Nanobody substitutions against a Fido domain-containing protein

The nanobody covers a largely hydrophobic, glutamate-edged patch of helices and a neighbouring N-terminal loop on its target, a Fido domain-containing protein from the PVC group. All structures and binding effects here are computed and would need experimental confirmation.

Target: MEQPAFLTWELMVVLHRISLEEWGGIDGVRDRAGLESALGSAENVFFYGGGDLHEIAAAYAFHLAESQGFLDGNKRTAIACATTFLEFNGCIDHAEDLVLYDAMIAIARQEMDKAGLAAVLRAQFPRR

Starting nanobody: EVQLQASGGGLVQAGGSLRLSCAASGSIRLYIYVAWYRQSPGKERELVAKSRSLTGGYADSVKGRFTISNDAAKNTVDLQMNSLKPEDTAVYYCNATRLWATDGIIAAEEVWGQGTQVTVSS

Predicted starting complex, target first:
Amino acid sequence: MEQPAFLTWELMVVLHRISLEEWGGIDGVRDRAGLESALGSAENVFFYGGGDLHEIAAAYAFHLAESQGFLDGNKRTAIACATTFLEFNGCIDHAEDLVLYDAMIAIARQEMDKAGLAAVLRAQFPRR
Amino acid sequence: EVQLQASGGGLVQAGGSLRLSCAASGSIRLYIYVAWYRQSPGKERELVAKSRSLTGGYADSVKGRFTISNDAAKNTVDLQMNSLKPEDTAVYYCNATRLWATDGIIAAEEVWGQGTQVTVSS
């Protein structure tokens, strides 16, 4: 697989701000190192795990939400990051809002793992 | 270089319609997010509508009355405003986030257009 384009810190912050404007919440970073680690973990899925676009996107969403690195909006930002990554790297957005949010709730409840999230993302963002 | 130009404001009677346009200098398809905001005197700026989102596309106060759409022929993101009310009086702004890739990373730039005044008389 050709190397995908990865998210930057700056793009993540923009997506977080957009999420807060839509859903409310307090702006701010609680744990910068946690957020940086989450971004790096997703890249490592490609560089060291041989993962595909949907596995990388699932790692973005999983690790960003788990980091709790923002004061508010961690789940919404995690979804926005994963879906933005997929669309920019050539996937088609067929997403239903509740499906992705429900998946993040399932992750938080330990009822779904990263592989399950990747499967949800494959269904919602097929390759073009 | 990304530039936005908002237009189409004016004075209209309550119950009337206006169409605002946000013209991009470049392909509008490079934008991951285009939104319309408004600000009335003495109030904070509020999101009115957005062209792409996983959740929500309109503020509750404008649902059913306002429609955001892309016009590929004009390379614009438009806001059709119907059934206008005096409380819709505000300066309307368009905002966009554009993506590009460089050296294997996705970069973003946020751009604001100049505001256009909408005044709805009773």

Numbering is sequential along each chain, without an antibody scheme. Each variant is made from, and compared with, the best design so far. Substitutions are always in the binder, and the residues they contact are the target's.

1. In what direction, if any, would alanine 108 to tyrosine move binding? This CDR3 alanine touches the target's Leu11. Prediction: Upward, and the substitution is kept. Tyrosine spans Glu10, Leu11 and Val14, probably covering helix surface that a methyl group cannot reach.

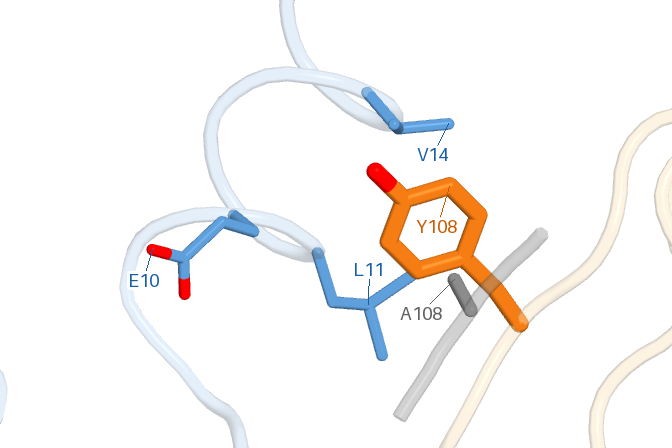
Alanine 108 to tyrosine beside Glu10, Leu11 and Val14, with the old side chain gray, the new orange and target residues blue. The close-ups each come from a single predicted structure, whose polar contacts are dashed; the discussion ignores those that don't recur across predictions.

2. How do serine 53 to glutamate, leucine 99 to proline and isoleucine 106 to threonine alter recognition? Ser53 in CDR2 hydrogen-bonds to target Glu22. In CDR3, Leu99 touches Leu11 and Phe88, while Ile106 nestles among Ala5, Leu11, Thr84 and Phe88 and pairs backbones with Phe6. Prediction: Recognition worsens greatly. No reliable pose emerges; charge repulsion, a distorted loop or lost hydrophobic packing could each contribute.

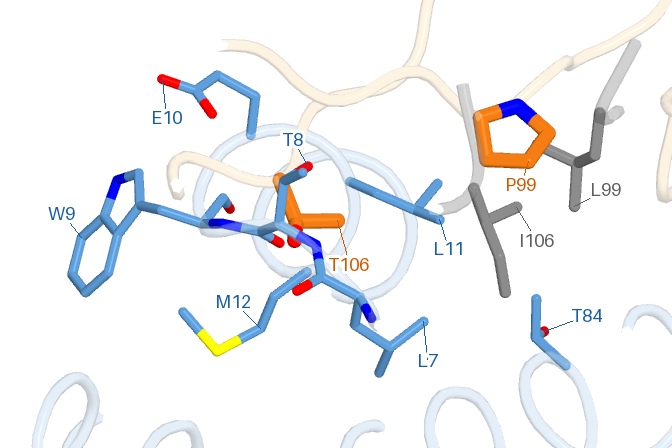
Isoleucine 106 to threonine and leucine 99 to proline near Leu11 and Thr84, overlaid on the earlier pose.

3. In which direction do arginine 29 to asparagine, tyrosine 33 to lysine and isoleucine 106 to aspartate push binding? In CDR1, Arg29 forms a salt bridge with target Glu87, and Tyr33 rests on Leu15 and Ile18. Ile106 sits against Leu11 and Phe88. Prediction: Steeply downward. The binder's placement becomes uncertain, plausibly because charges land on hydrophobic surface.

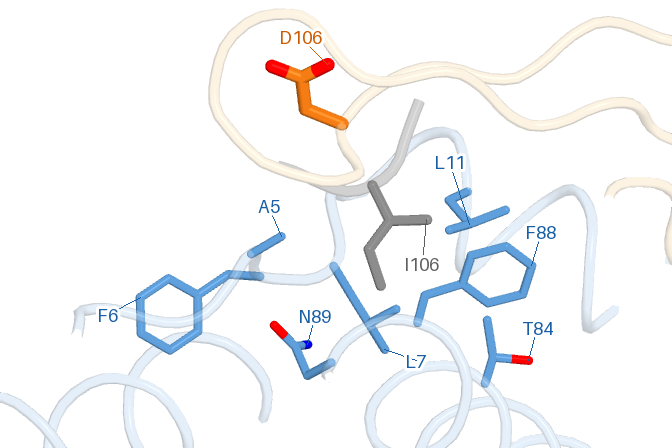
Isoleucine 106 to aspartate near Leu11 and Phe88, overlaid on the earlier pose.

4. Which way, if any, would tyrosine 33 to methionine move binding? The ring lies on target Leu15 and Ile18. Prediction: It stays about level, so tyrosine remains. Methionine retains the Ile18 contact, suggesting that a flexible hydrophobic chain can stand in here.

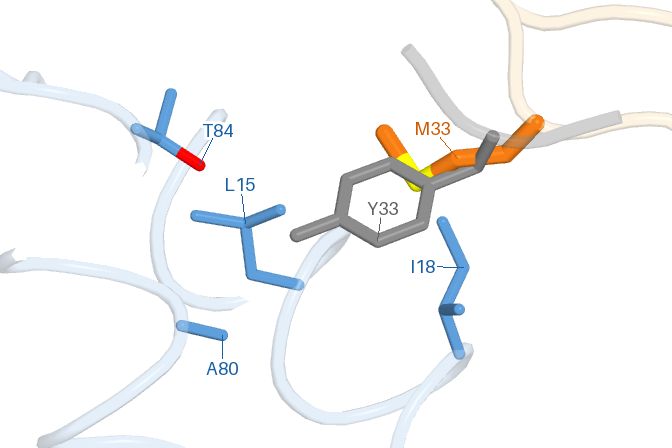
Tyrosine 33 to methionine beside Leu15 and Ile18.

5. How do leucine 54 to methionine, isoleucine 106 to asparagine and tyrosine 108 to isoleucine alter recognition? Leu54 in CDR2 touches target Trp23, Ile106 meets Leu11 and Phe88, and Tyr108 covers Glu10, Leu11 and Val14. Prediction: Recognition worsens sharply. No dependable pose is found. A polar amide at 106 is a likely culprit, though it is not tested alone.

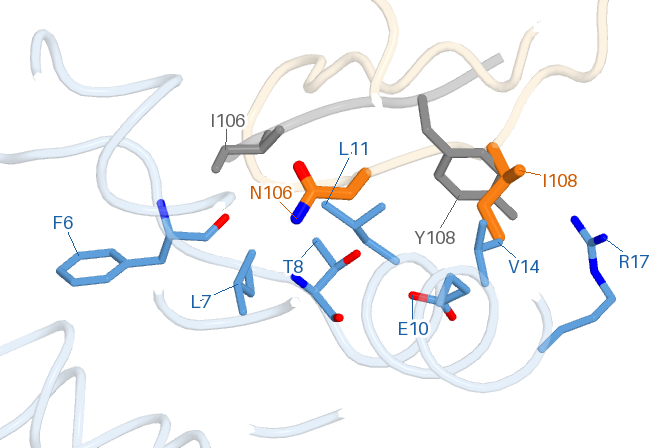
Isoleucine 106 to asparagine and tyrosine 108 to isoleucine near Phe6, Leu11 and Val14, overlaid on the earlier pose.

6. In which direction do leucine 30 to arginine and arginine 52 to isoleucine push binding? Leu30 in CDR1 grazes target Phe88; Arg52 in CDR2 forms salt bridges with Glu87 and Asp93. Prediction: Essentially nowhere, and neither is kept. Arg30 also just grazes Phe88, while Ile52 settles on Ile18 and Glu22, perhaps offsetting the lost charge pairing.

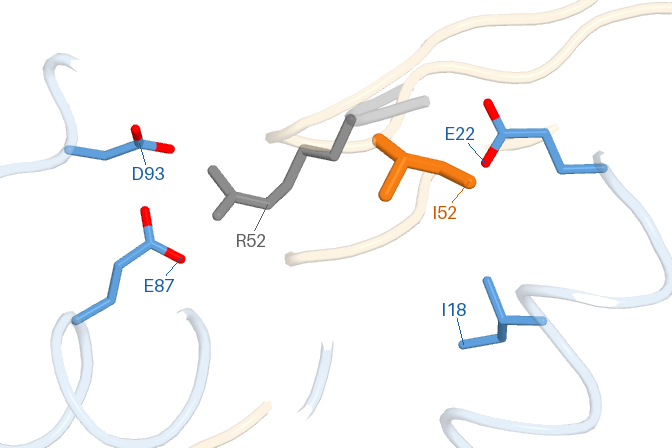
Arginine 52 to isoleucine with Ile18, Glu22, Glu87 and Asp93.

7. In what direction, if any, would isoleucine 106 to valine move binding? Isoleucine contacts target Ala5, Leu11, Thr84 and Phe88. Prediction: Far downward. Removing just one carbon leaves no trustworthy pose, which suggests that this spot needs a close fit as well as hydrophobicity.

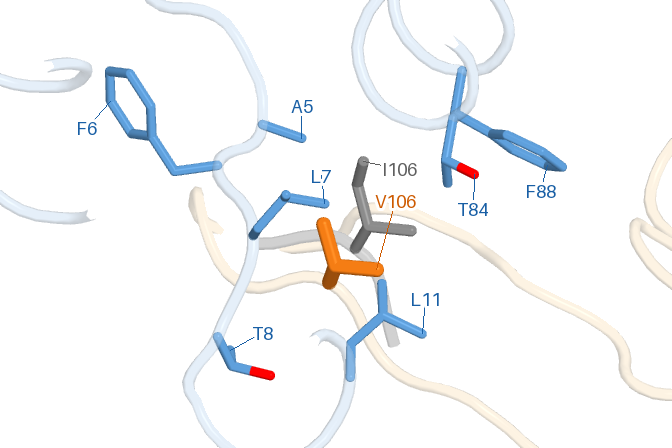
Isoleucine 106 to valine among Ala5, Leu11, Thr84 and Phe88, overlaid on the earlier pose.

8. How do lysine 50 to leucine and tyrosine 108 to arginine alter recognition? Lys50 in CDR2 hydrogen-bonds to the backbone of target Ile18 and leans on Glu22; Tyr108 covers Glu10, Leu11 and Val14. Prediction: Recognition worsens greatly. The pose becomes unreliable. Leucine cannot make lysine's hydrogen bond, and arginine may suit the hydrophobic patch poorly; either could be responsible.

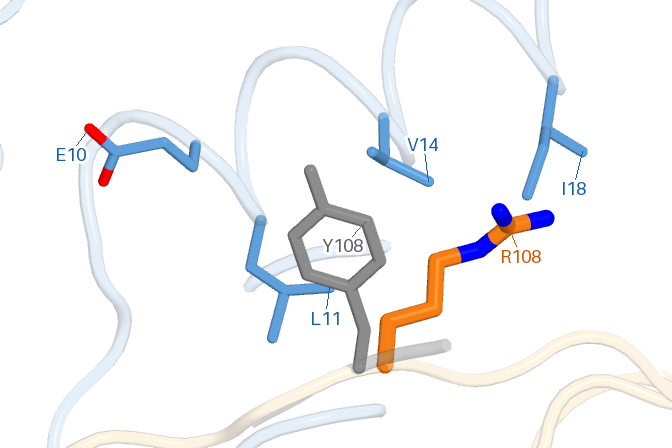
Tyrosine 108 to arginine near Glu10, Leu11 and Val14.

9. In which direction do arginine 52 to isoleucine and leucine 54 to lysine push binding? Arg52 pairs with target Glu87 and Asp93, and Leu54 touches Trp23. Prediction: Upward, and both are kept. Ile52 lies against Ile18, Glu21 and Glu22, Lys54 brushes Asp97, and Lys50 gains a hydrogen bond to Glu21's backbone. Ile52 brought no gain alongside Arg30, so its partner substitution seems to matter.

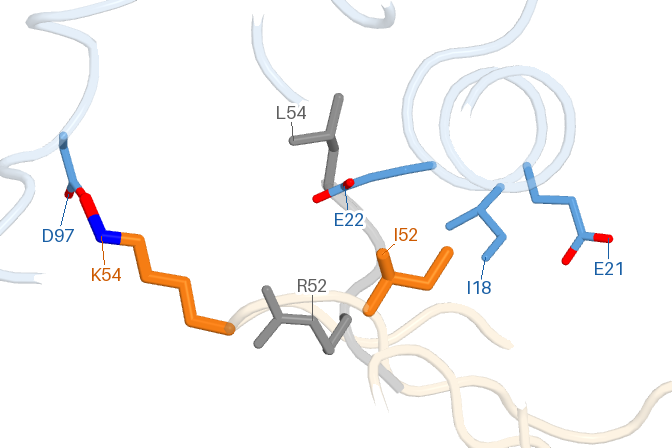
Leucine 54 to lysine and arginine 52 to isoleucine near Ile18, Glu21, Glu22 and Asp97, with the old binder overlaid on the new pose.

10. Which way, if any, would serine 53 to asparagine and tryptophan 100 to phenylalanine move binding? Ser53 now only skims target Glu22, and Trp100 in CDR3 skims Phe88. Prediction: Upward, and both carry forward. Their own contacts remain marginal, and binder Thr55 loses a hydrogen bond to Glu22. However, Ala101 regains contact with Phe88 and Ile106 with Phe6, so CDR3 may sit better.

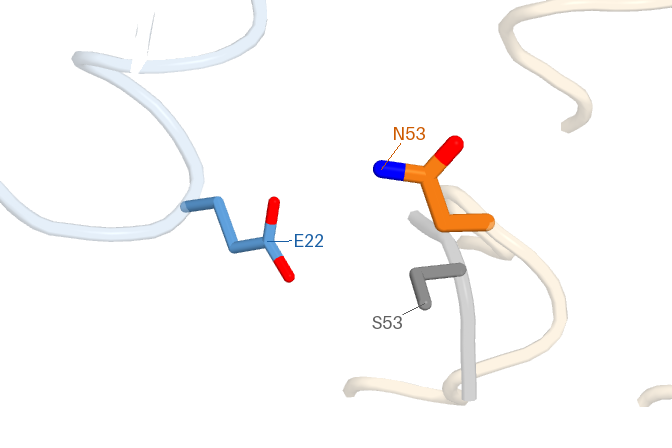
Serine 53 to asparagine beside Glu22.

11. How do leucine 99 to valine, isoleucine 105 to leucine and alanine 107 to tyrosine alter recognition? In CDR3, Leu99 touches target Leu11 and Phe88, Ile105 touches Thr8, and Ala107 has no lasting contact. Prediction: Recognition improves, and all three are kept. Val99 retains both partners, Leu105 adds Phe6, Tyr107 reaches Thr8, and Ile106's backbone hydrogen-bonds to Thr8. Together they probably grip the N-terminal loop more fully.

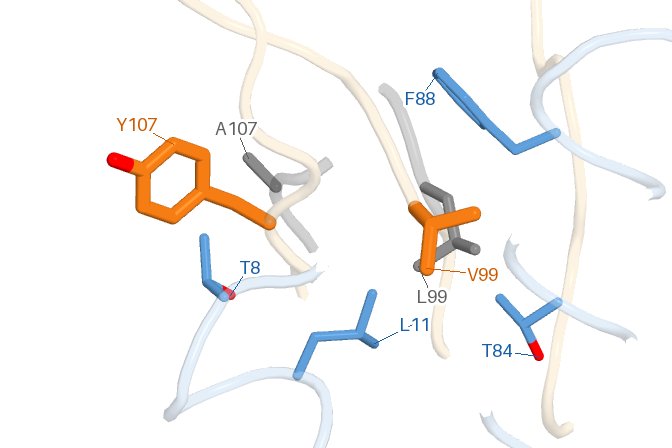
Leucine 99 to valine and alanine 107 to tyrosine near Thr8, Leu11 and Phe88.

12. In which direction do isoleucine 32 to tyrosine, phenylalanine 100 to isoleucine and glycine 104 to aspartate push binding? Ile32 in CDR1 rests on target Leu15 and Ile18. In CDR3, Phe100 skims Phe88 and Gly104 pairs backbones with Phe6. Prediction: Steeply downward. Tyr32 trades Ile18 for a hydrogen bond to Thr84, Ile100 makes no stable contact, and Asp104 keeps the pairing. Binder Arg29, Leu30 and Lys50 lose contacts, suggesting a shifted fit despite gains elsewhere.

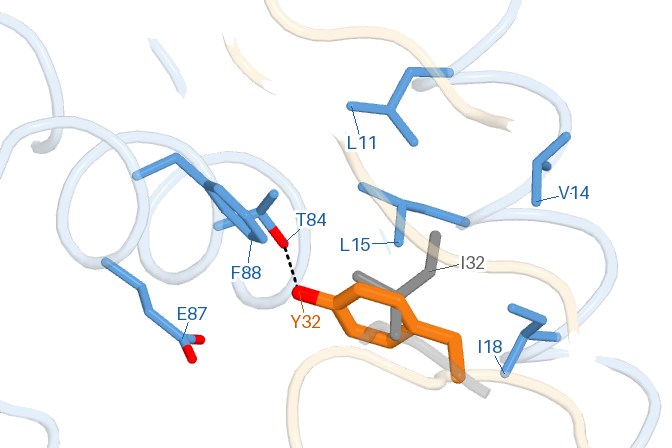
Isoleucine 32 to tyrosine near Leu15, Ile18 and Thr84.

13. In what direction, if any, would valine 99 to tryptophan move binding? Valine sits against target Leu11 and Phe88. Prediction: Far downward. Tryptophan touches both, but binder Arg29 leaves Phe88 and Leu30 leaves Glu87. The bulky ring probably wedges the surfaces apart.

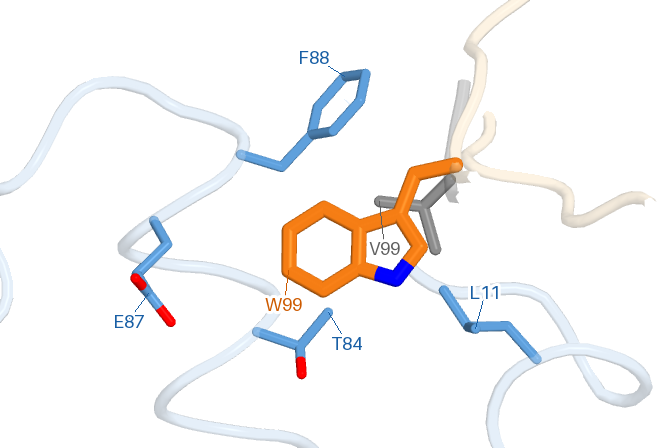
Valine 99 to tryptophan beside Leu11, Glu87 and Phe88.

14. How does arginine 29 to threonine alter recognition? Arginine now lies on target Phe88 and hydrogen-bonds to its backbone. Prediction: Recognition is about unchanged, and arginine stays. Threonine makes no lasting contact, so Arg29's contacts appear dispensable, and losing them is unlikely by itself to explain other declines.

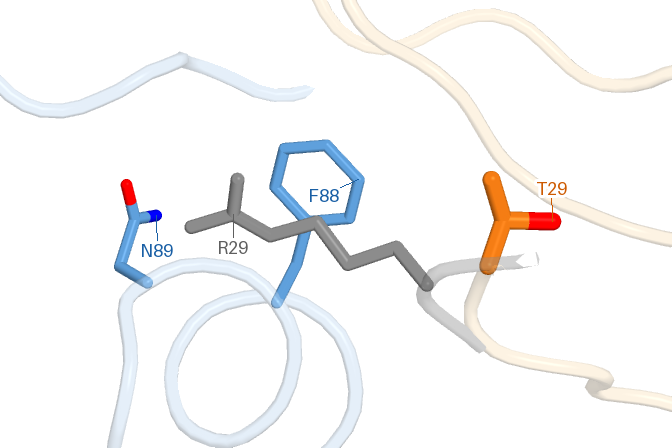
Arginine 29 to threonine near Phe88 and Asn89.

15. In which direction do tyrosine 33 to isoleucine and glycine 104 to serine push binding? Tyr33 now touches target Ile18 and hydrogen-bonds to Glu21; Gly104 pairs backbones with Phe6. Prediction: Sharply downward. Ile33 retains only Ile18, Ser104 keeps the pairing, and binder Arg29 and Leu30 lose contacts. The missing hydroxyl at 33 or reduced backbone freedom at 104 may be responsible.

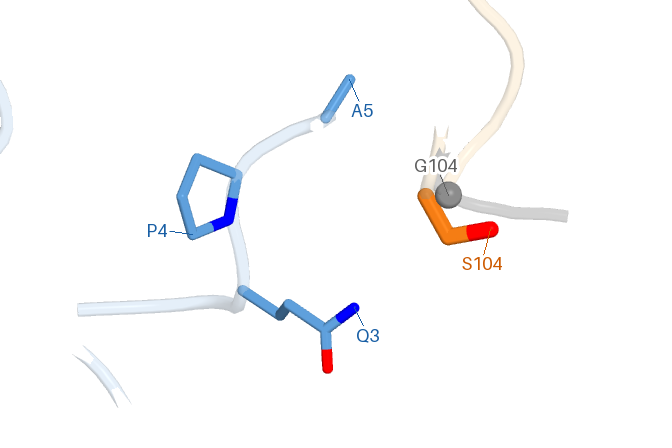
Glycine 104 to serine near Gln3, Pro4 and Ala5.

16. Which way, if any, would lysine 50 to valine, glycine 104 to isoleucine and isoleucine 106 to asparagine move binding? Lys50 now forms a salt bridge with target Glu21. Gly104 and Ile106 pair backbones with Phe6, and Ile106 also meets Leu11 and Phe88. Prediction: Far downward. No convincing pose remains. Given variant 7, replacing Ile106 might suffice to explain this.

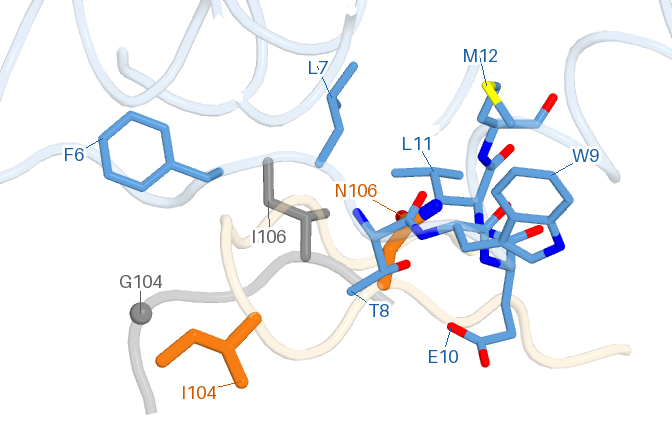
Isoleucine 106 to asparagine and glycine 104 to isoleucine near Phe6, Thr8 and Leu11, overlaid on the earlier pose.

17. How do lysine 54 to tyrosine and valine 99 to leucine alter recognition? Lys54 brushes target Asp93, and Val99 touches Leu11 and Phe88. Prediction: Recognition worsens. Tyr54 skims Glu87 and Asp93, Leu99 keeps valine's partners, and binder Arg29 and Lys50 lose contacts. Removing a positive charge near acidic residues, or adding bulk at 99, may explain it.

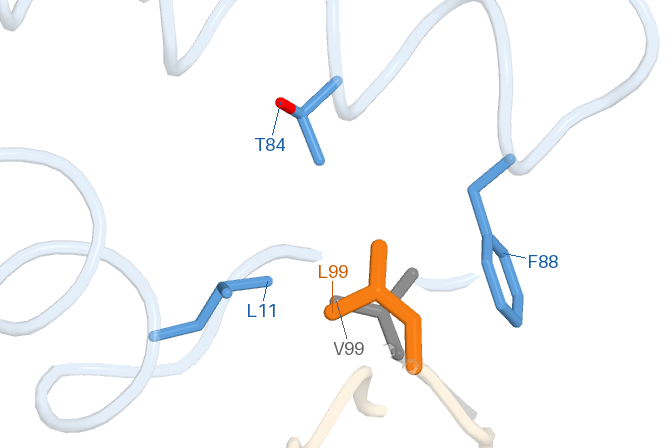
Valine 99 to leucine beside Leu11, Thr84 and Phe88.

18. In which direction do isoleucine 52 to tyrosine and tyrosine 108 to leucine push binding? Ile52 rests on target Ile18 and Glu22, and Tyr108 on Glu10, Leu11 and Val14. Prediction: Steeply downward. Leu108 keeps the same partners, while Tyr52 exchanges Glu22 for Leu15. Binder Arg29 and Leu30 lose contacts, and Arg29 approaches the like-charged target Arg128, hinting at a displaced CDR1.

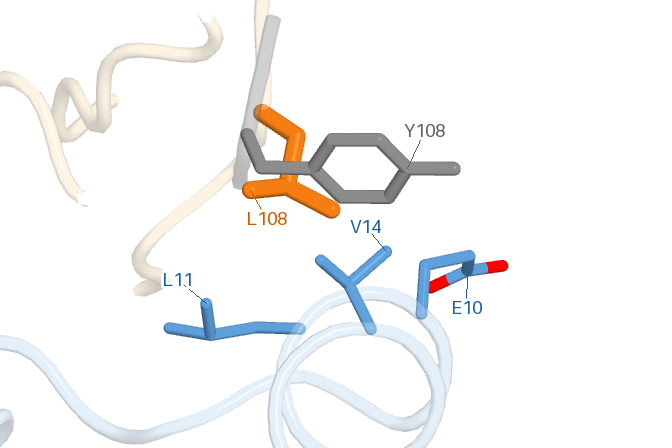
Tyrosine 108 to leucine beside Glu10, Leu11 and Val14.

The best design overall is variant 11, predicted to bind far better than the start, with a confidently modelled interface. It carries Ile52, Asn53, Lys54, Val99, Phe100, Leu105, Tyr107 and Tyr108.

Final nanobody: EVQLQASGGGLVQAGGSLRLSCAASGSIRLYIYVAWYRQSPGKERELVAKSINKTGGYADSVKGRFTISNDAAKNTVDLQMNSLKPEDTAVYYCNATRVFATDGLIYYEEVWGQGTQVTVSS

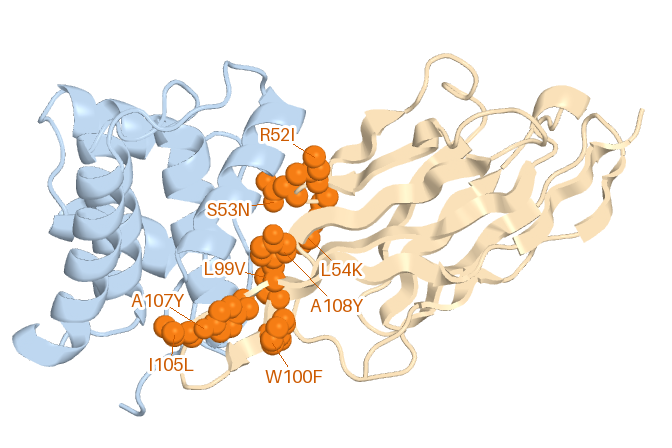
The final complex, with the target pale blue, the binder pale orange and side chains that differ from the start as orange spheres.

The predictions favor a close hydrophobic fit of CDR3 around the target's Leu11 and Phe88, with backbone hydrogen bonds to Phe6 and Thr8. In the binder, that means isoleucine at 106, where even valine fares badly, a compact side chain such as valine at 99, and tyrosine at 108 to reach Glu10 and Val14. Leu105 and Tyr107, introduced together with Val99, cover the target's N-terminal loop.

Further along the helix, the favored design sets Ile32, Tyr33 and Ile52 against target Ile18 and pairs Lys50 with Glu21. Position 29 appears tolerant, and 33 accepted methionine in an earlier design. The predictions argue against shrinking Ile106 or putting tryptophan at 99. Making 106 polar and replacing Gly104 or Lys50 also look risky, although these were tried only alongside other substitutions.